# A nanobody against an Actinomycetes DUF402 protein

One aspartate, on a loop of a DUF402 domain-containing protein from Actinomycetes, drew hydrogen bonds from three consecutive CDR1 residues of our starting nanobody. Nearby, CDR2 and CDR3 rested on aromatic and aliphatic side chains.

The target: MTSDEPVTALPCDERVSILHNGRLRAASIRRGDVVAYDWGFHQDGAEHVQRTFVLLDEGLQVNQPVLFPPEQRGWWYRDLLTLAWDGADRRLLRTQDLWLDVIVGPPDHPYRLLDLDDYADAPADGRLSPDRAAEGLRRMQRFLDRRLNRRHDTTRSRPEFPPPLVEELRTAELPRDRRLLD

The starting nanobody: EVQLVESGGGLVRAGGSLRLSCAASLRTFRSLSSTVGWFRQDPGKEREFVAAITLLFGTTSYPDSVKGRFTISKDNARNAVYLQMNNLKPEDTAVYYCAVGGFLSFELEDIRYWGQGTQVTVSS

A model of the two together, with the target as the first chain:
Amino acid sequence: MTSDEPVTALPCDERVSILHNGRLRAASIRRGDVVAYDWGFHQDGAEHVQRTFVLLDEGLQVNQPVLFPPEQRGWWYRDLLTLAWDGADRRLLRTQDLWLDVIVGPPDHPYRLLDLDDYADAPADGRLSPDRAAEGLRRMQRFLDRRLNRRHDTTRSRPEFPPPLVEELRTAELPRDRRLLD
Amino acid sequence: EVQLVESGGGLVRAGGSLRLSCAASLRTFRSLSSTVGWFRQDPGKEREFVAAITLLFGTTSYPDSVKGRFTISKDNARNAVYLQMNNLKPEDTAVYYCAVGGFLSFELEDIRYWGQGTQVTVSS
Repeated sequence: MTSDEPVTALPCDERVSILHNGRLRAASIRRGDVVAYDWGFHQDGAEHVQRTFVLLDEGLQVNQPVLFPPEQRGWWYRDLLTLAWDGADRRLLRTQDLWLDVIVGPPDHPYRLLDLDDYADAPADGRLSPDRAAEGLRRMQRFLDRRLNRRHDTTRSRPEFPPPLVEELRTAELPRDRRLLD
Repeated sequence: EVQLVESGGGLVRAGGSLRLSCAASLRTFRSLSSTVGWFRQDPGKEREFVAAITLLFGTTSYPDSVKGRFTISKDNARNAVYLQMNNLKPEDTAVYYCAVGGFLSFELEDIRYWGQGTQVTVSS
């Protein structure tokens, strides 16, 4: 006799670990194609916790930076990443920044690409291989076309960003680990 | 090659003021996604956070030990970052290092570039 299926329509959550730029972020879960994780830092006399979402199929992460000024509170920041799973069991995800960033404000505010001129110099400066630089631009174009470049009136809503699963995970409870608050 | 050059250190009596400067190669401070700031170090100790400013929004950060006395600022025209240090105390004596971190990250482990350091000495 089969047990009752869960009433939720969401994928099962899996415990994974993130190694971001060489630093372990152990309190994370995977739901579908999104990994959500919290990480802590101390700054300006206070402890902060930043939630971040890795979009696995797109090779990027987004968050709402807690250190944005009040006028930009709730705005989104997108980093492009390299991704690699460590092993076939997909328990550890290695990520590394590719230095190609976007700020996404409310629907009635233009998004802003950051540091594209610095990115153009990176291959000549030896900071990024030509192949990685080219791939970053291709992924930027795909991201813009999928998420931000629309024909609709964008002053009312931005239905393609953030993805619905990111919005669900924004308020979800994640496993807490005291090491993340250090 | 990225180079950060600090200047403005020196000897000052307690209660006095100094202004430190950090200049970078033309390419370094063009990255608006960077945070720039200062650490300081006593001999034999780890480097201690002093001040940071985000290049995109100009958002500043300080520990309680210097808040209200130190002010970090940027000058886009000169491609420089400054630390104004007022009401200096003997415990502010240290080597001060300019540093470049990431966007919203100025933890010691995330610093990408360091300056060579400039000595600040506060006599009682």

Every structure here, and every gain, loss or tie, was computed rather than measured. Residues are numbered sequentially along each chain, not by an antibody scheme. Mutations always belong to the binder, and each design was built on, and compared with, the best so far: the baseline.

## 1. S31K/F57L

In CDR1, S31 hydrogen-bonded to that aspartate, target D115. In CDR2, F57 lay against target F68, P69 and Q72. The pair yielded a binder predicted to grip about as firmly as the baseline, which stayed. K31 formed salt bridges with target D115 and D118, but L57 missed Q72, and binder R30 lost its bridge to target D121. Gains and losses may have cancelled.

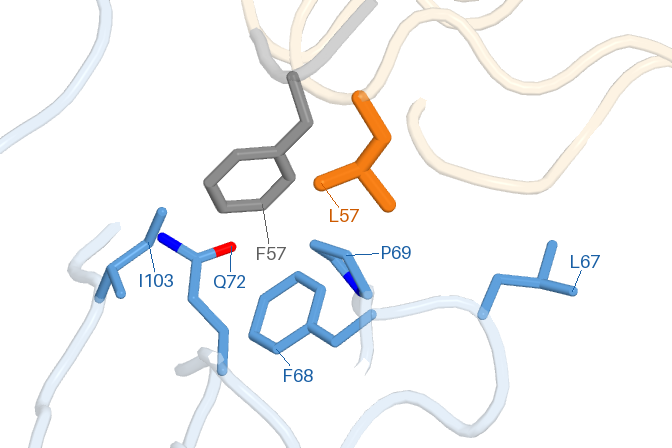
F57L near target F68, P69 and Q72, with the old side chain gray, the new one orange and target residues blue. In every panel, a dashed line is a polar contact in that particular model; the text goes by what most predictions agree on, which may be fewer bonds.

## 2. F57G/S61T

F57 covered the same patch, while S61, also in CDR2, touched target Q43. Incorporating both mutations reduced predicted affinity. The binder could not be placed reliably, so contacts offered no explanation, although glycine would leave that patch uncovered.

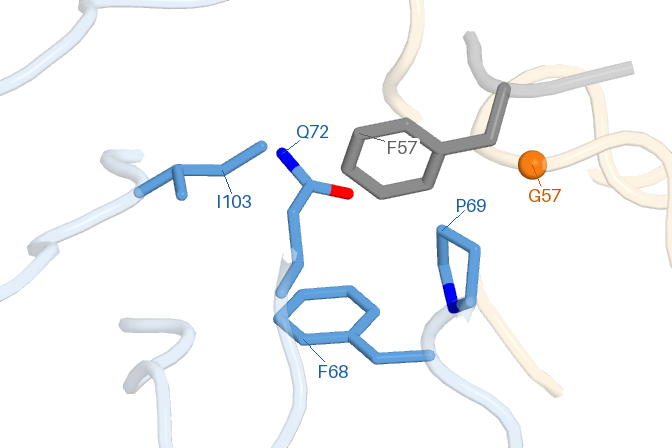
F57G beside target F68, P69 and Q72.

## 3. E107I

In CDR3, E107 formed a salt bridge with target R23 and leaned on target F41. The variant gained predicted affinity and became the baseline. I107 gave up the bridge but kept F41, and the backbone of binder F106 gained a hydrogen bond to target Q43. A hydrocarbon probably suited the aromatic ring better than a carboxylate did.

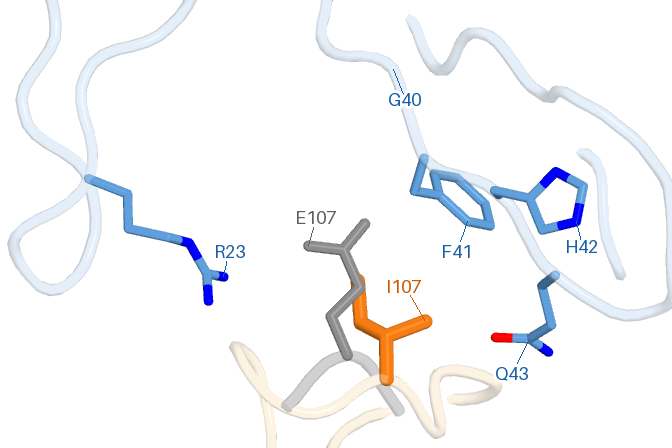
E107I with target R23, F41 and Q43.

## 4. S33Y/L104F

CDR1's S33 hydrogen-bonded to target D101 and D115. CDR3's L104 touched target L67 and F68, its backbone bonding to Q43. The modelled grip became far weaker, and no trustworthy pose emerged. Tyrosine may have been too large for serine's hydrogen bonds, but either mutation could have been responsible.

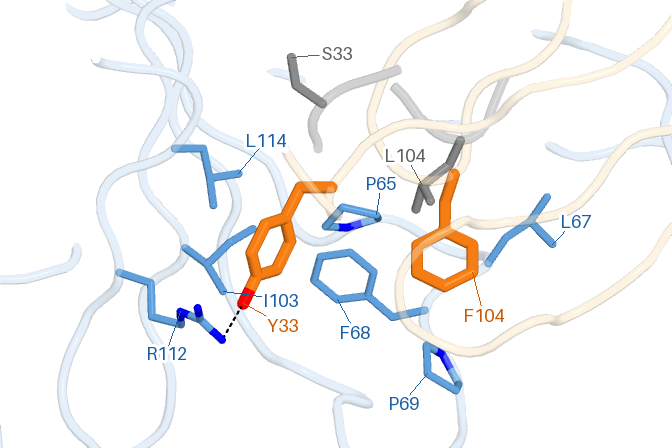
S33Y/L104F among target P65, L67, F68 and L114.

## 5. R30Y

By now, R30 in CDR1 only grazed target D115. Incorporating tyrosine left predicted affinity essentially unchanged. Y30 found no lasting partner, suggesting that this position contributed little.

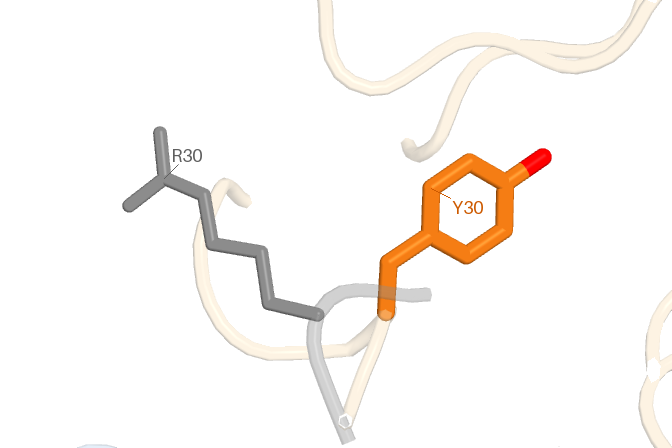
R30Y, with no target residue close enough to draw.

## 6. R30Y/D110N

The same marginal arginine was replaced along with CDR3's D110, which formed a salt bridge with target R23. The variant roughly kept the baseline's computed affinity. Neither new residue held a contact, so that bridge seemed dispensable.

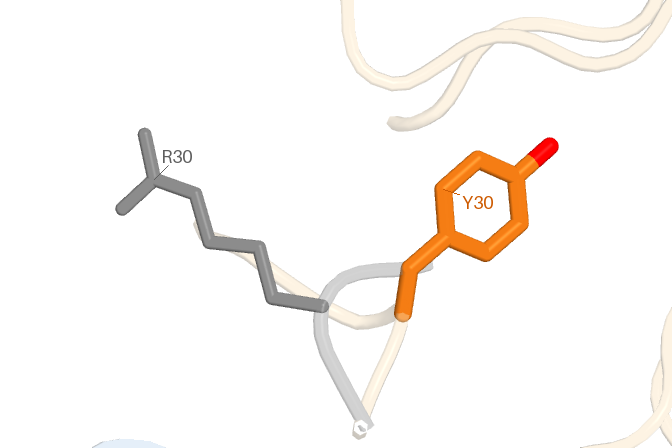
R30Y, again without a target residue in range.

## 7. F57I

Here only F57 changed, over target F68, P69 and Q72. The binder was predicted to grip less firmly. I57 missed Q72 and the pose shifted: binder L104 lost target Q43 and F68, while new contacts formed elsewhere, including target W99 and R127. A branched side chain was apparently a poor substitute for the flat ring.

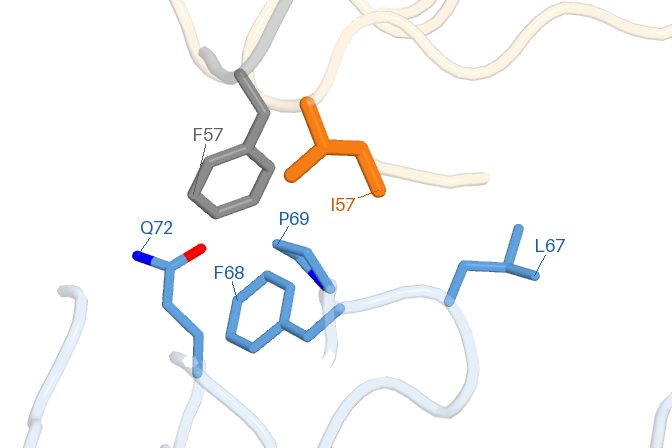
F57I against target F68, P69 and Q72.

## 8. S31Q/F103M

S31 bonded to target D115, and CDR3's F103 touched target F68, Y77 and I103. Together the mutations boosted predicted affinity, giving a new baseline. Q31 lay along D115 and hydrogen-bonded to target D118, while M103 kept F68 and Y77. Binder L104 left target Q43, L67 and F68 for W39, N63 and P65. Glutamine's reach or methionine's flexibility could have helped; neither was tested alone.

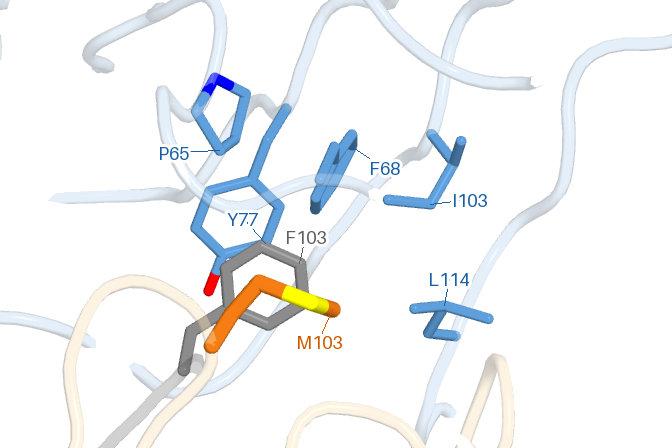
F103M near target F68, Y77 and I103.

## 9. M103V/I107W

M103 rested on target F68 and Y77, and I107 on target F41. This variant lost a great deal of predicted affinity. V103 kept only Y77, and W107 added target W39, which binder L104 lost along with N63. Binder S33 also lost its bond to target D101. Valine may have been too short, or tryptophan may have crowded L104.

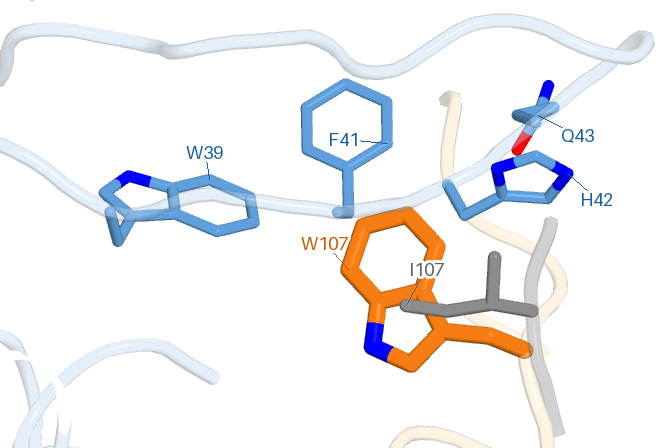
I107W beside target W39 and F41.

## 10. F106H

CDR3's F106 bonded to target Q43 through its backbone. Histidine yielded a weaker modelled grip. H106 touched Q43 without that bond, and binder S105 came off target F41. The side chain may therefore have mattered by shaping the loop.

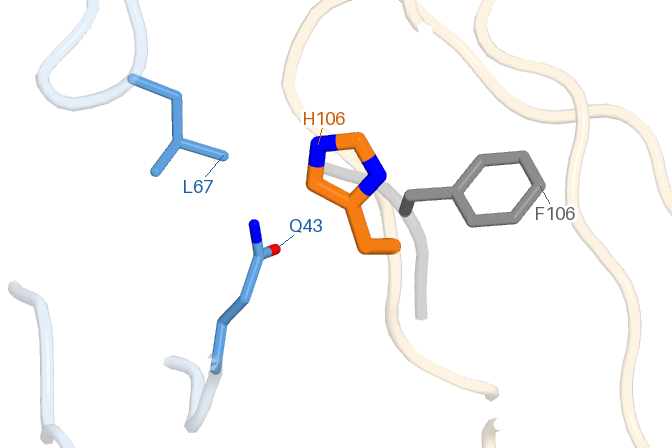
F106H near target Q43 and L67.

## 11. F57Q/F106Y

These mutations replaced the ring on target F68, P69 and Q72, and the residue whose backbone held target Q43. Predicted affinity fell sharply, with no dependable pose to interpret. Glutamine seemed ill suited to a largely nonpolar patch, though its effect was not isolated.

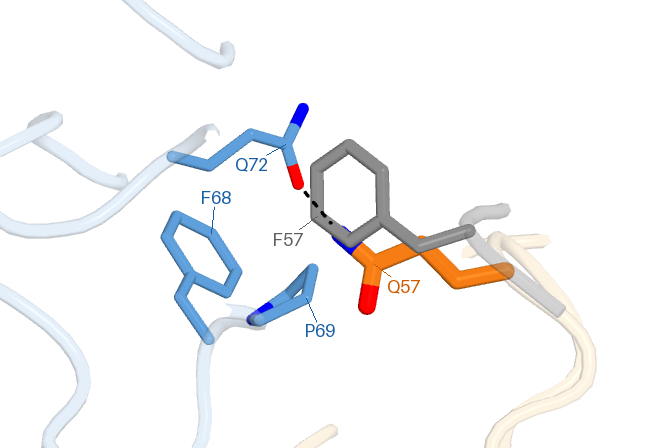
F57Q with target F68, P69 and Q72.

## 12. F57Y/F106T

The same two positions, with the same contacts, took different residues. The variant lost computed affinity. Y57 retained all three partners and hydrogen-bonded to target Q72, but T106 lost Q43, and binder S105 again left target F41. Binder D110 also approached the like-charged target D97. The resemblance to F106H pointed tentatively to position 106.

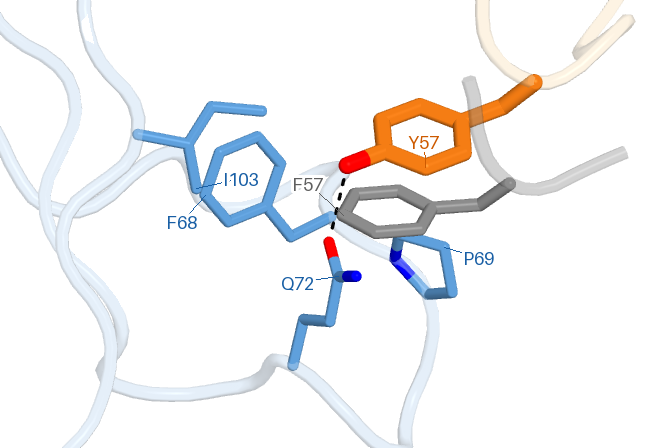
F57Y over target F68, P69 and Q72.

## 13. L56Y/L104F

CDR2's L56 touched target I103 and L114, and L104 sat among target W39, N63, P65 and Y77. The binder was expected to grip less firmly. Y56 added target R112, while F104 lost W39. Either ring may have fitted less well than leucine.

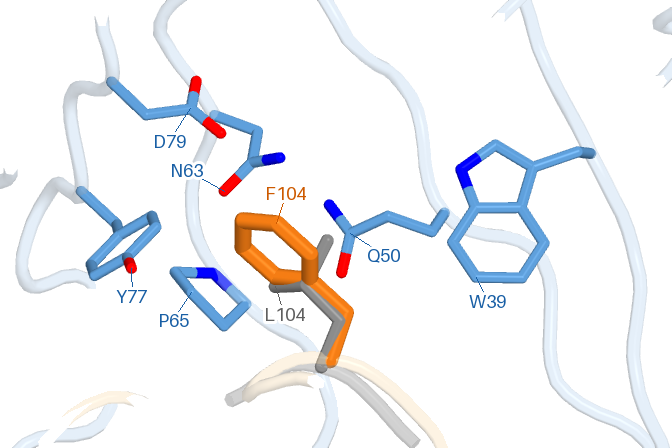
L104F among target W39, N63, P65 and Y77.

## 14. F57Y/S61R

F57 lay on its usual patch, and S61 just brushed target Q43 and D44. Incorporating the pair made little difference to predicted affinity, so the baseline stayed. Y57 preserved the ring's contacts, while R61 formed a salt bridge with D44 and bonded to the backbone of target L67. Tyrosine looked tolerable, but the added polar contacts brought no net benefit.

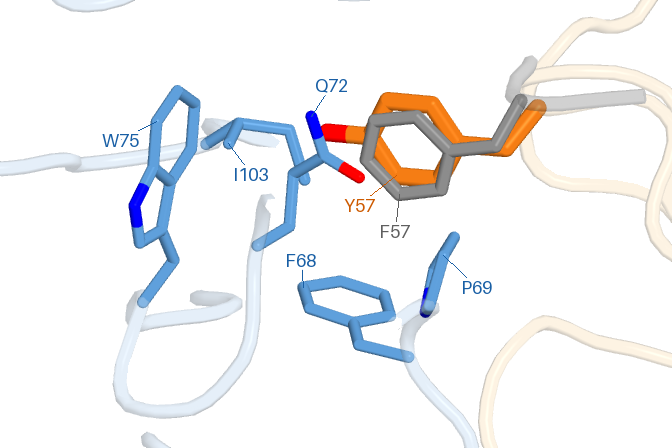
F57Y alongside target F68, P69 and Q72.

## 15. T28I/L55G

Neither T28 in CDR1 nor L55 in CDR2 had a stable partner on the target. The variant gained predicted affinity and became the baseline. The new residues made no lasting contacts either, but binder L26 now rested against target D125 and R127. An indirect change in loop shape was plausible, and could have come from either mutation.

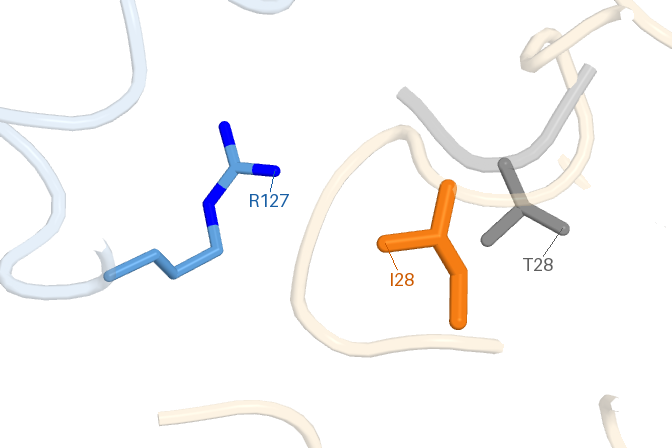
T28I near target R127.

## 16. F57L

Leucine again replaced the ring on target F68, P69 and Q72, this time alone. The modelled grip weakened. L57 kept only P69, and binder L56 lost target L114, probably reflecting poorer coverage of the patch. In design 1, S31K may have masked such a cost.

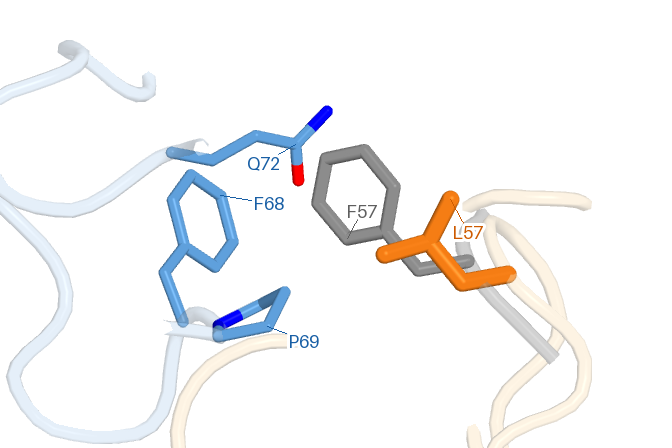
F57L next to target F68, P69 and Q72.

## What this target wants

The best design was design 15, carrying T28I/S31Q/L55G/F103M/E107I. Its interface was modelled with confidence, and its predicted binding was far better than at the start.

The final nanobody: EVQLVESGGGLVRAGGSLRLSCAASLRIFRQLSSTVGWFRQDPGKEREFVAAITGLFGTTSYPDSVKGRFTISKDNARNAVYLQMNNLKPEDTAVYYCAVGGMLSFILEDIRYWGQGTQVTVSS

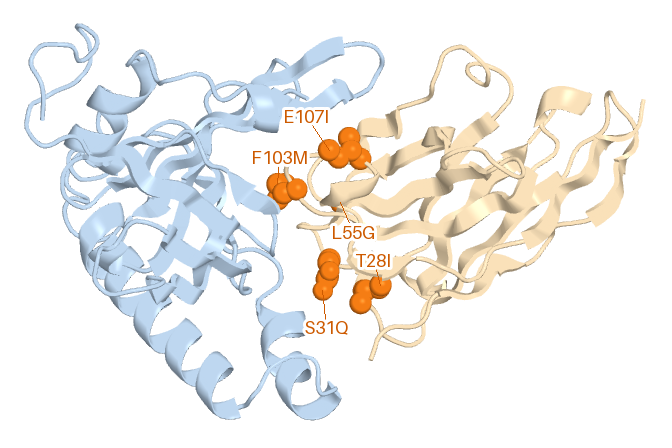
The final complex, with the target pale blue, the binder pale orange and side chains that differ from the start as orange spheres.

In CDR1, the predictions favored hydrogen bonds to the target's aspartates: Q31 to D118, the L32 backbone to D115, and a small S33 to D101 and D115. Binder L26 extended the interface to target D125 and R127.

In CDR2, they favored leucine at 56 against target I103 and L114, and an aromatic ring at 57 over target F68, P69 and Q72. In CDR3, they favored moderately sized nonpolar side chains: M103 on target F68 and Y77, L104 among target W39, N63, P65 and Y77, and I107 on target F41. Binder F106 was best retained, with its backbone bond to target Q43.

The clearest things to avoid were an aliphatic residue at 57 and histidine at 106. New aromatic rings at 33, 56, 104 or 107, and valine at 103, also fared badly, though only in combinations. Salt bridges, whether added or removed, were a poor guide to predicted affinity, which seemed to depend more on side-chain fit and loop shape.